The surface this antibody covered on its target, an archaeal GIY-YIG nuclease family protein, centred on two helices and the loop between them, with nearby strands and loops forming the rim. It mixed charged side chains with exposed hydrophobic ones.

Target sequence: MPKLHESDITGKITCHNVPEVSGVYLITDLNGEVLYVGHSDCLRRRIAYLESGTELHTASRLLINYQSKSEKAFAHWIICENYKARERQLKQKYNPPWNKK

Starting antibody Fv: VH: QVHLVQSGSELKKPGASVKVSCKASGYSITDYNMKWVRQAPGQGLEWMGWIGAEEDSQAYAQGFTGRFVFSLDTSVDTAFLEISSLKTEDTGIYYCATDQFDFGPEPLSVTISKDVWGRGTLVTVSS VL: QSVLTQPPSASGTPGQSVNISCSGSSSNIGGQYVYWYQQLPGTAPKLLIYRNDERPSGVPDRFSGSKSDTSASLAISGLRSEDEADYYCATLDFSLEAYLFGGGTKLTVL

Predicted structure:
């Protein structure tokens, strides 16, 4: 799997820094390999709910199961105007295994 | 202070419809998902599903995919549950609830800052 | 019968400890977060534990959650008469694509 290119992202998660704007998000492993690409009208809300365990969402289900096995995942975001088209480009570029499930 | 105020009890006959409201105050319903939970008399809790303000942001539990419809009116911060073709087995208390998440101290972790429930709406369906 | 199995009742005396079990499978508890809810008589449920073992603000630390493999447990130490309530575990299930509640446990404080 290709590793995340830092030039593709606007930022990566730390506490409190995910913006309340539209965009694309990516989930990676410890080595920066891209596991999932998604989009949202509000990145902060989407990413917070992924880890909550309260939604029937593919990325949430897989992320929580992945981390339950002592694996560590990371989130990154891209602020962009045409985020649905950008999401498709990045799915093609990275071919993330969780998007196929 | 955050509150969920639900509409009053309903007495209906089989085949009728009902629409339960859940008005949020102290926050905007665009910020957090709303879940719906049913409790039949003397029984346990049943998760019915959830709805959020994002387009196509909702899910229904199995058994609630037909006659049950969630909706939001964000202009008045109100969530709705509509049940059509009521059956006697729909009798129960219907709760709306929201969990307000913030990011936790570790990357990609969350805490719950608030857990908020309505008082419930009793819907009685009898002939 | 609930997919998440809880004992229908539990009891203790003030000051003692009690554990309430919740048994599931690899498709739910084994890979997803466990939540615990308290329901006092005649009231709406209240969240006690989220993400297996975390407490929301305002929930005292005498309530604690844990899980191992496909089972979870709610422990209540320093039992008080106001703890008399129904307790429900809850979690997502991958296979059913559903959020599940356990059948509930009625705790009596004697």

All structures and outcomes here were model predictions, untested by experiment. Binder residues are marked HC (heavy chain) or LC (light chain), and unmarked residues belong to the target. Numbering runs sequentially along each chain.

At the start, HC CDR3 lay along the helix bearing Ala48, Tyr49 and Ser52, while LC CDR1 and CDR3 met the helix bearing Arg61 and Ile64. Each design was built from, and compared with, the best so far, called the working design.

The first design put leucine in place of HC Phe101, LC Phe94 and LC Ala98, and was far inferior by the score. HC Phe101 had rested against Tyr49 and Ser52, and LC Phe94 against Arg61 and Asn65, while LC Ala98 only grazed Leu56. No reliable pose emerged, perhaps because leucine could not replace those broad aromatic faces.

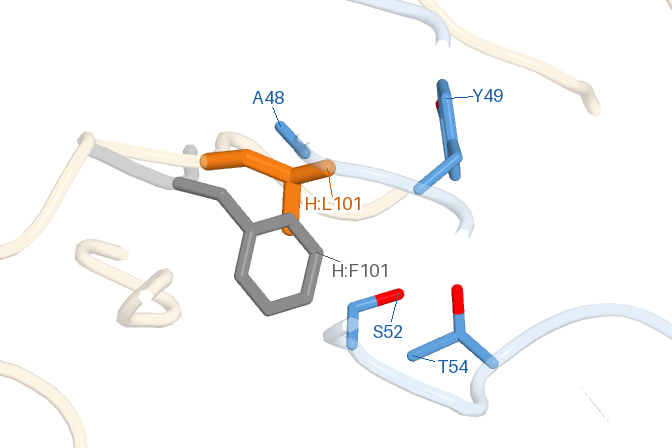
Leucine in place of HC Phe101 near Tyr49 and Ser52, with the old side chain gray, the new one orange and target residues blue. These views use one predicted model apiece and draw its polar contacts as dashes; a bond that most other predictions lack is treated as absent in the text.

Aspartate in place of HC Glu54, with serine in place of HC Val110, proved far inferior. The glutamate had hydrogen-bonded to Ser40 and formed salt bridges with Arg45 and Arg46; the valine had covered Ala48 and Glu51. The model could not place this design confidently. Aspartate keeps the charge but may have lacked the reach.

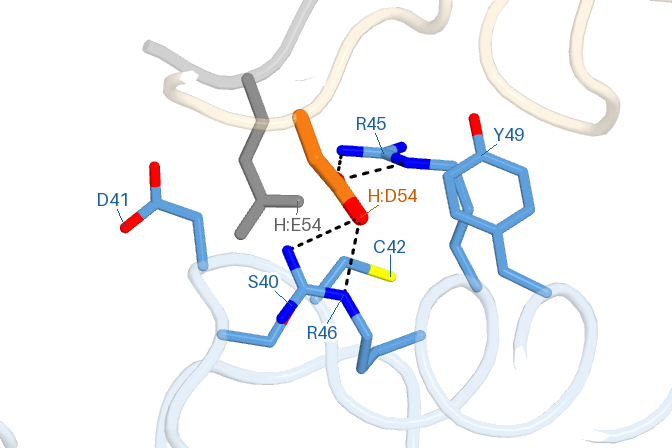
Aspartate in place of HC Glu54, with Ser40, Asp41, Arg45 and Arg46.

Next came alanine in place of HC Asn33, threonine in place of HC Val110 and tyrosine in place of LC Phe94, a far inferior combination. HC Asn33 had hydrogen-bonded to Glu55 through its side chain, which alanine cannot do, and to Tyr49 through its backbone. The other edits added hydroxyls to nonpolar side chains. Without a dependable pose, their effects could not be separated.

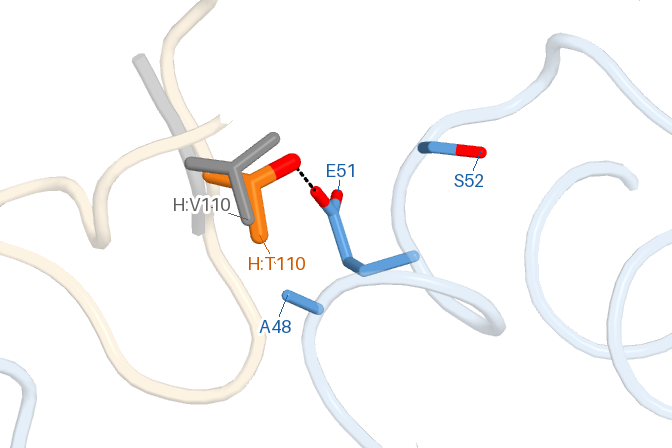
Threonine in place of HC Val110, with Ala48, Glu51 and Ser52.

With tyrosine in place of HC Phe101 and arginine in place of LC Tyr99, the design scored as far inferior. One edit added a hydroxyl to the ring against Tyr49 and Ser52; the other brought a charge to a position skimming Gly53. Either might explain why the pose became uncertain.

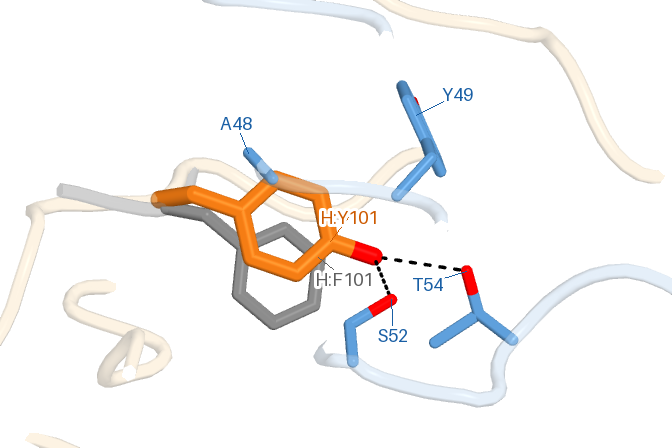
Tyrosine in place of HC Phe101, with Tyr49, Ser52 and Thr54.

Arginine in place of HC Trp50, tryptophan in place of HC Ser57 and threonine in place of HC Gly104 gave a far inferior design. HC Trp50 had lain against Glu55, while the other two scarcely reached Arg46 and Cys15, respectively. Arginine could in principle pair with Glu55, but no credible complex was predicted.

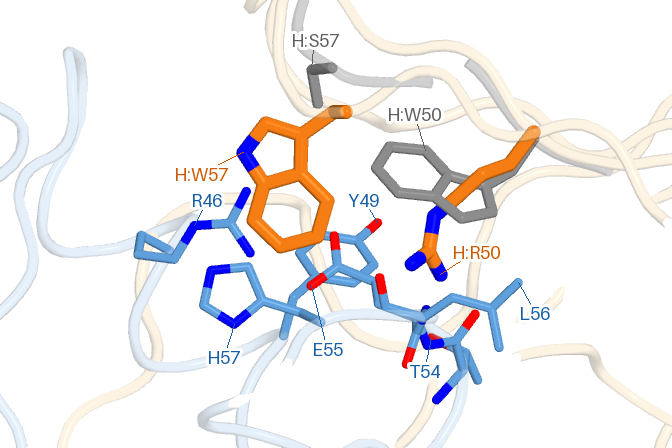
Arginine in place of HC Trp50 and tryptophan in place of HC Ser57, overlaid on the earlier pose near Arg46, Glu55 and Leu56.

Methionine in place of HC Gly104, isoleucine in place of LC Tyr33 and glutamate in place of LC Phe94 were together far inferior by the score. LC Tyr33 had hydrogen-bonded to Glu51 and leaned on Ile64, and isoleucine has no hydroxyl for that bond. Losing both LC rings plausibly contributed to the uncertain pose.

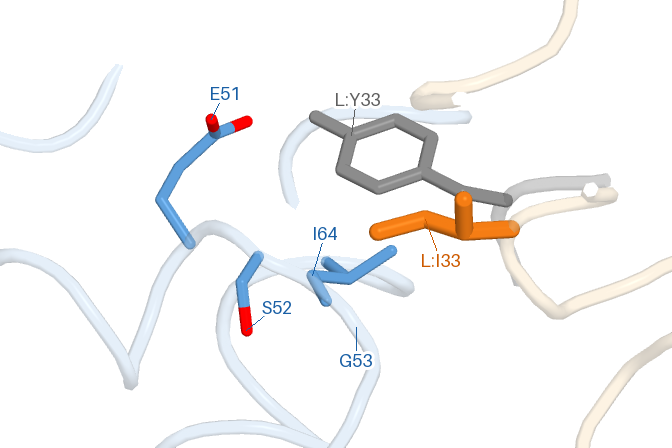
Isoleucine in place of LC Tyr33, overlaid on the earlier pose near Glu51 and Ile64.

The following design carried aspartate in place of both HC Glu54 and HC Leu108, plus phenylalanine in place of LC Leu92, and was far inferior. HC Leu108 had sat among Ile13, Leu63, Ala73 and Phe74, a hydrophobic patch unlikely to welcome a carboxylate. LC Leu92 had touched Leu56. The model settled on no clear pose.

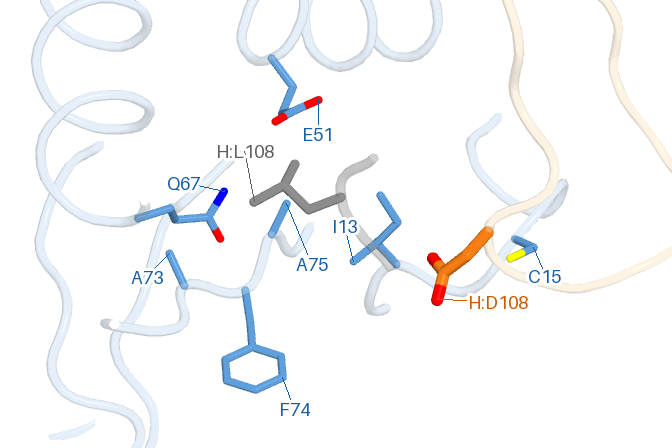
Aspartate in place of HC Leu108, overlaid on the earlier pose near Ile13, Ala73 and Phe74.

Aspartate in place of HC Leu108, now with tyrosine in place of LC Gly31 and leucine in place of LC Phe94, was far inferior too. Again the pose was unreliable. Charge at the hydrophobic patch was a shared suspect, although tyrosine might also have crowded Ile64, Asn65 and Ser68, which the glycine had brushed.

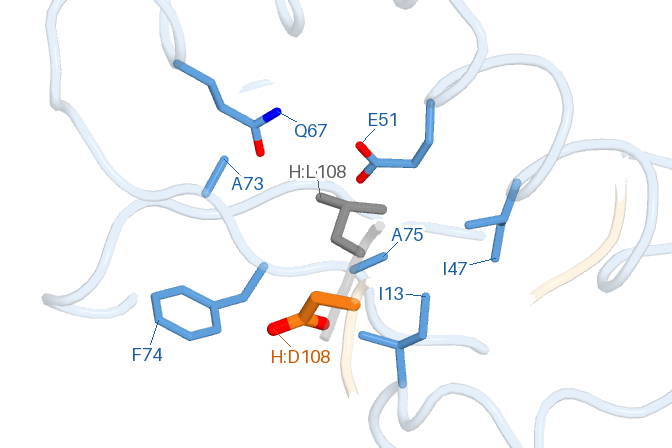
Aspartate in place of HC Leu108, with Ile13, Ile47, Ala73 and Phe74.

Isoleucine in place of HC Val110 and tryptophan in place of LC Phe94 made an inferior design. The isoleucine kept Ala48 and Glu51 and added Ser52, while the tryptophan kept Arg61 but lost Asn65. Extra bulk apparently did not improve the fit, though either edit could have been responsible.

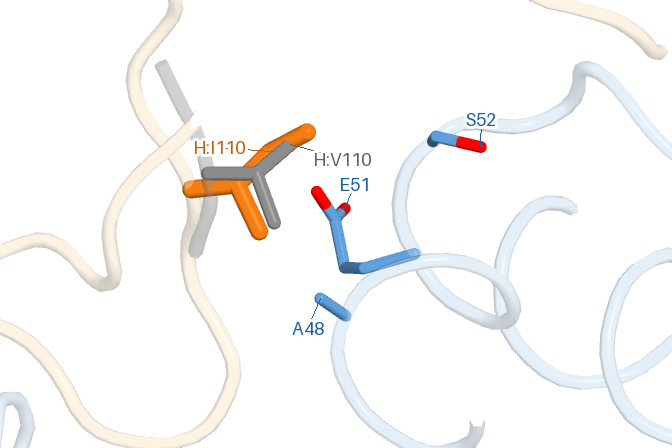
Isoleucine in place of HC Val110, with Ala48, Glu51 and Ser52.

Pairing alanine in place of HC Asn33 with tyrosine in place of LC Phe94 was far inferior by the score. These edits thus sufficed to unsettle the pose without the earlier threonine. Losing the hydrogen bond to Glu55 was a plausible cause, but the tyrosine could not be excluded.

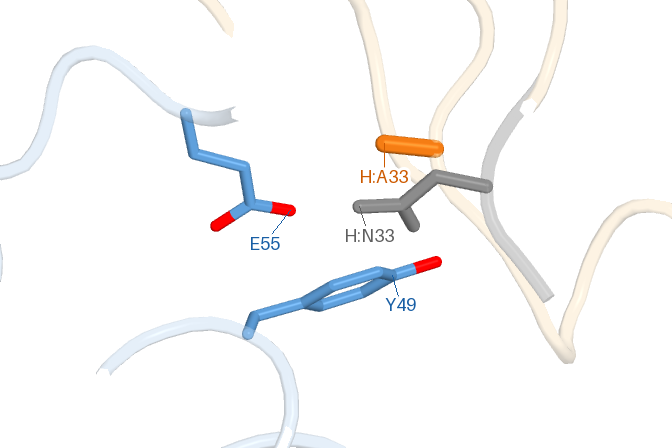
Alanine in place of HC Asn33, with Tyr49 and Glu55.

Glutamine in place of both HC Asp31 and HC Phe103 was superior by the score, and this became the working design. HC Gln31, like the aspartate, hardly touched Arg45. HC Phe103 had packed against Val18, Arg44, Ile47 and Ala48. The glutamine gave up the last two, added His16, and hydrogen-bonded to the backbone of Thr14 and Val18. An amide probably suited this loop's exposed backbone, which a phenyl ring cannot satisfy in the same way, though the two edits were never separated.

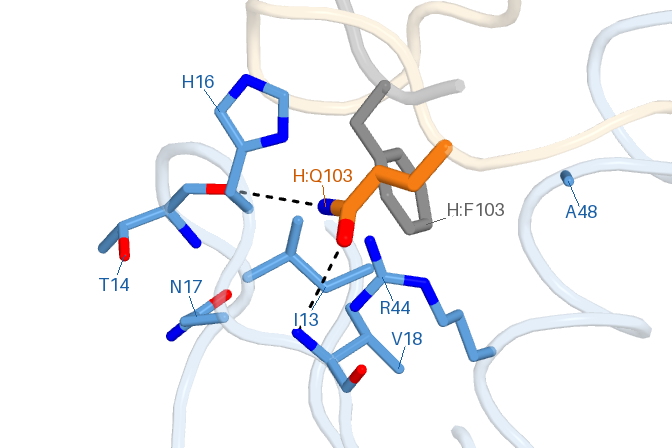
Glutamine in place of HC Phe103, with Thr14, His16, Val18 and Arg44.

Phenylalanine in place of both HC Gly104 and LC Tyr99 left the design far inferior, with no trustworthy pose. The glycine had grazed His16, and the tyrosine had rested on Thr54. As with threonine and methionine earlier, a side chain at HC 104 may have hindered a turn that needed glycine's flexibility.

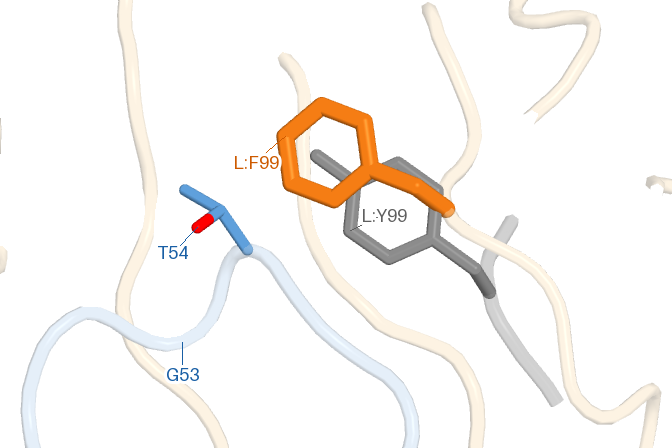
Phenylalanine in place of LC Tyr99, with Gly53 and Thr54.

Asparagine in place of HC Pro105, leucine in place of LC Tyr35 and tyrosine in place of LC Leu92 scored as far inferior. HC Asn105 gained a backbone-to-backbone hydrogen bond with His16, and LC Tyr92 kept Leu56 and Arg61. However, LC Leu35 lost the tyrosine's hydrogen bond to the Ser52 backbone, HC Asp99 lost its backbone bond to Tyr49, and HC Trp50 shifted off Glu55. These central losses probably outweighed the gain at the rim.

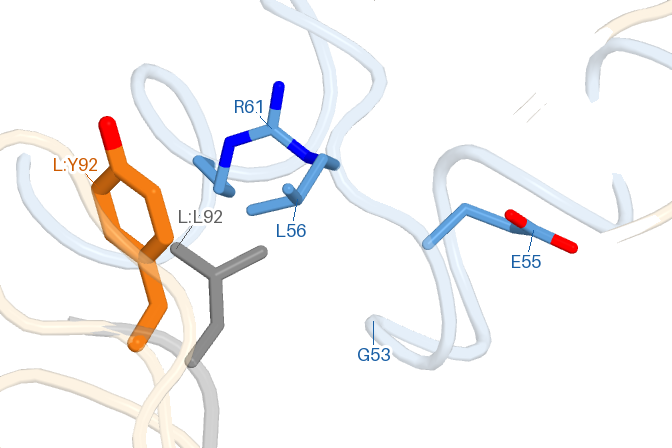
Tyrosine in place of LC Leu92, with Leu56 and Arg61.

Phenylalanine in place of HC Tyr32, tryptophan in place of HC Leu108 and serine in place of LC Gly31 produced a superior design, and all three were carried forward. In the previous working design, HC Leu108 had packed only against Glu51. Tryptophan also reached Ile47, Leu63, Gln67, Ala73, Phe74 and Ala75, and hydrogen-bonded to Gln67 and the Ala73 backbone. Its large ring and polar NH seemed well matched to a hydrophobic hollow with a polar edge. HC Phe32 settled against Tyr49 and LC Ser31 against Asn65, so the credit may have been shared.

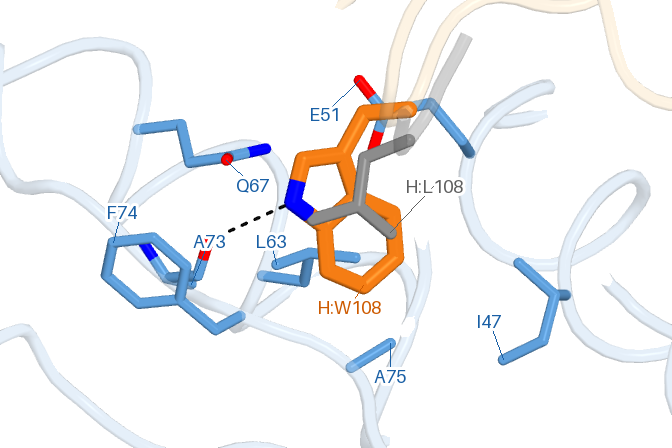
Tryptophan in place of HC Leu108, with Ile47, Leu63, Gln67, Ala73 and Phe74.

With lysine in place of HC Asn33, proline in place of HC Glu55 and alanine in place of LC Gly30, the result was far inferior and the pose doubtful. Lysine may have been too long for the asparagine's niche beside Tyr49 and Glu55, and proline could not keep the salt bridge from HC Glu55 to Lys84. LC Gly30 had merely skirted Ser68.

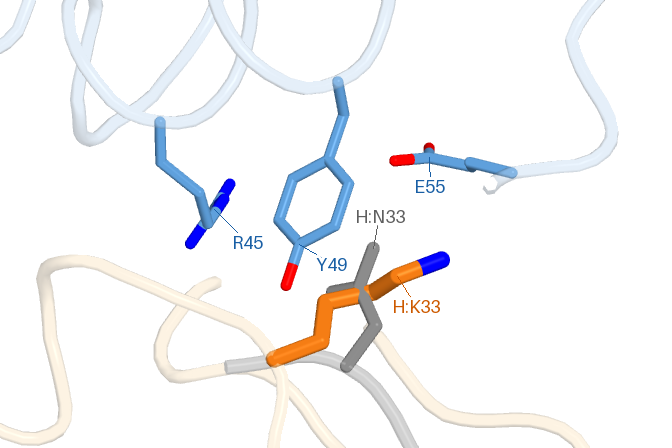
Lysine in place of HC Asn33, with Arg45, Tyr49 and Glu55.

Glutamate in place of HC Asp102 and isoleucine in place of HC Gln103 were inferior by the score. The glutamate lost the aspartate's salt bridge to Arg44 and found no stable partner. Isoleucine touched Val18, Arg44 and Ala48 but gave up the glutamine's hydrogen bonds to Arg44 and the Val18 backbone. This again suggested a preference for polar contacts here.

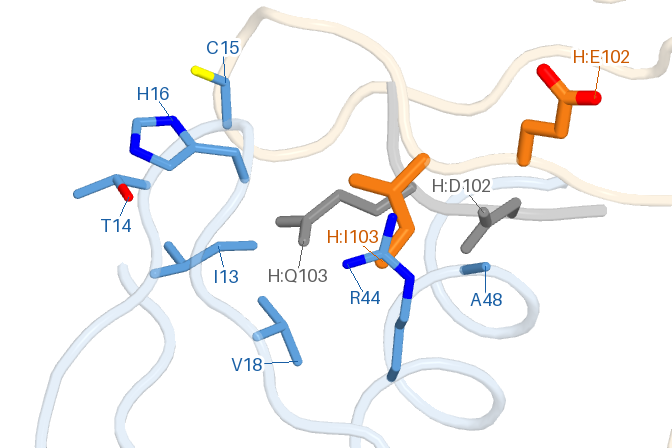
Isoleucine in place of HC Gln103 and glutamate in place of HC Asp102, with His16, Val18 and Arg44.

The best design overall carried HC Gln31, HC Phe32, HC Gln103, HC Trp108 and LC Ser31. It was far superior to the start by the score, and its interface was predicted with confidence.

Final antibody Fv: VH: QVHLVQSGSELKKPGASVKVSCKASGYSITQFNMKWVRQAPGQGLEWMGWIGAEEDSQAYAQGFTGRFVFSLDTSVDTAFLEISSLKTEDTGIYYCATDQFDQGPEPWSVTISKDVWGRGTLVTVSS VL: QSVLTQPPSASGTPGQSVNISCSGSSSNIGSQYVYWYQQLPGTAPKLLIYRNDERPSGVPDRFSGSKSDTSASLAISGLRSEDEADYYCATLDFSLEAYLFGGGTKLTVL

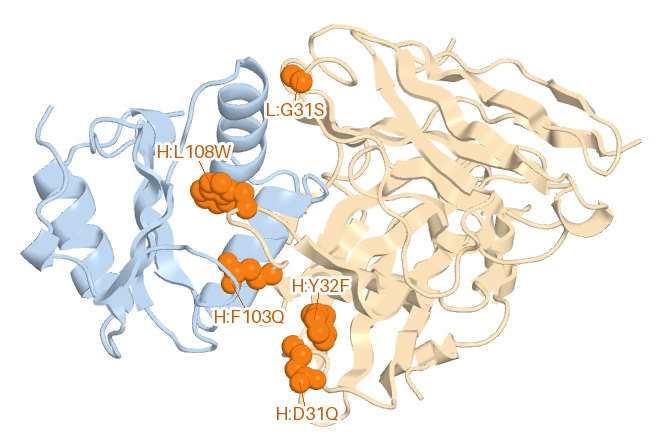
The whole final complex, with the target pale blue, the binder pale orange and side chains differing from the start as orange spheres.

For this target, the predictions favored a large aromatic at HC 108 for the hollow around Leu63 and Phe74, an amide at HC 103 for the Val18 backbone and Arg44, and aspartate beside it at HC 102. At the centre they favored keeping HC Asn33 and HC Phe101 against Tyr49, the compact HC Val110 against Ala48, and the longer acid, glutamate, at HC 54 near Ser40. The light chain's preferred contacts were tyrosines at LC 33 and LC 35, hydrogen-bonding to Glu51 and Ser52, and phenylalanine at LC 94 against Arg61 and Asn65. The predictions disfavored designs that put a carboxylate in the hollow, added a side chain at HC 104 or removed central hydrogen bonds. Because edits always came in groups, each preference remained an inference.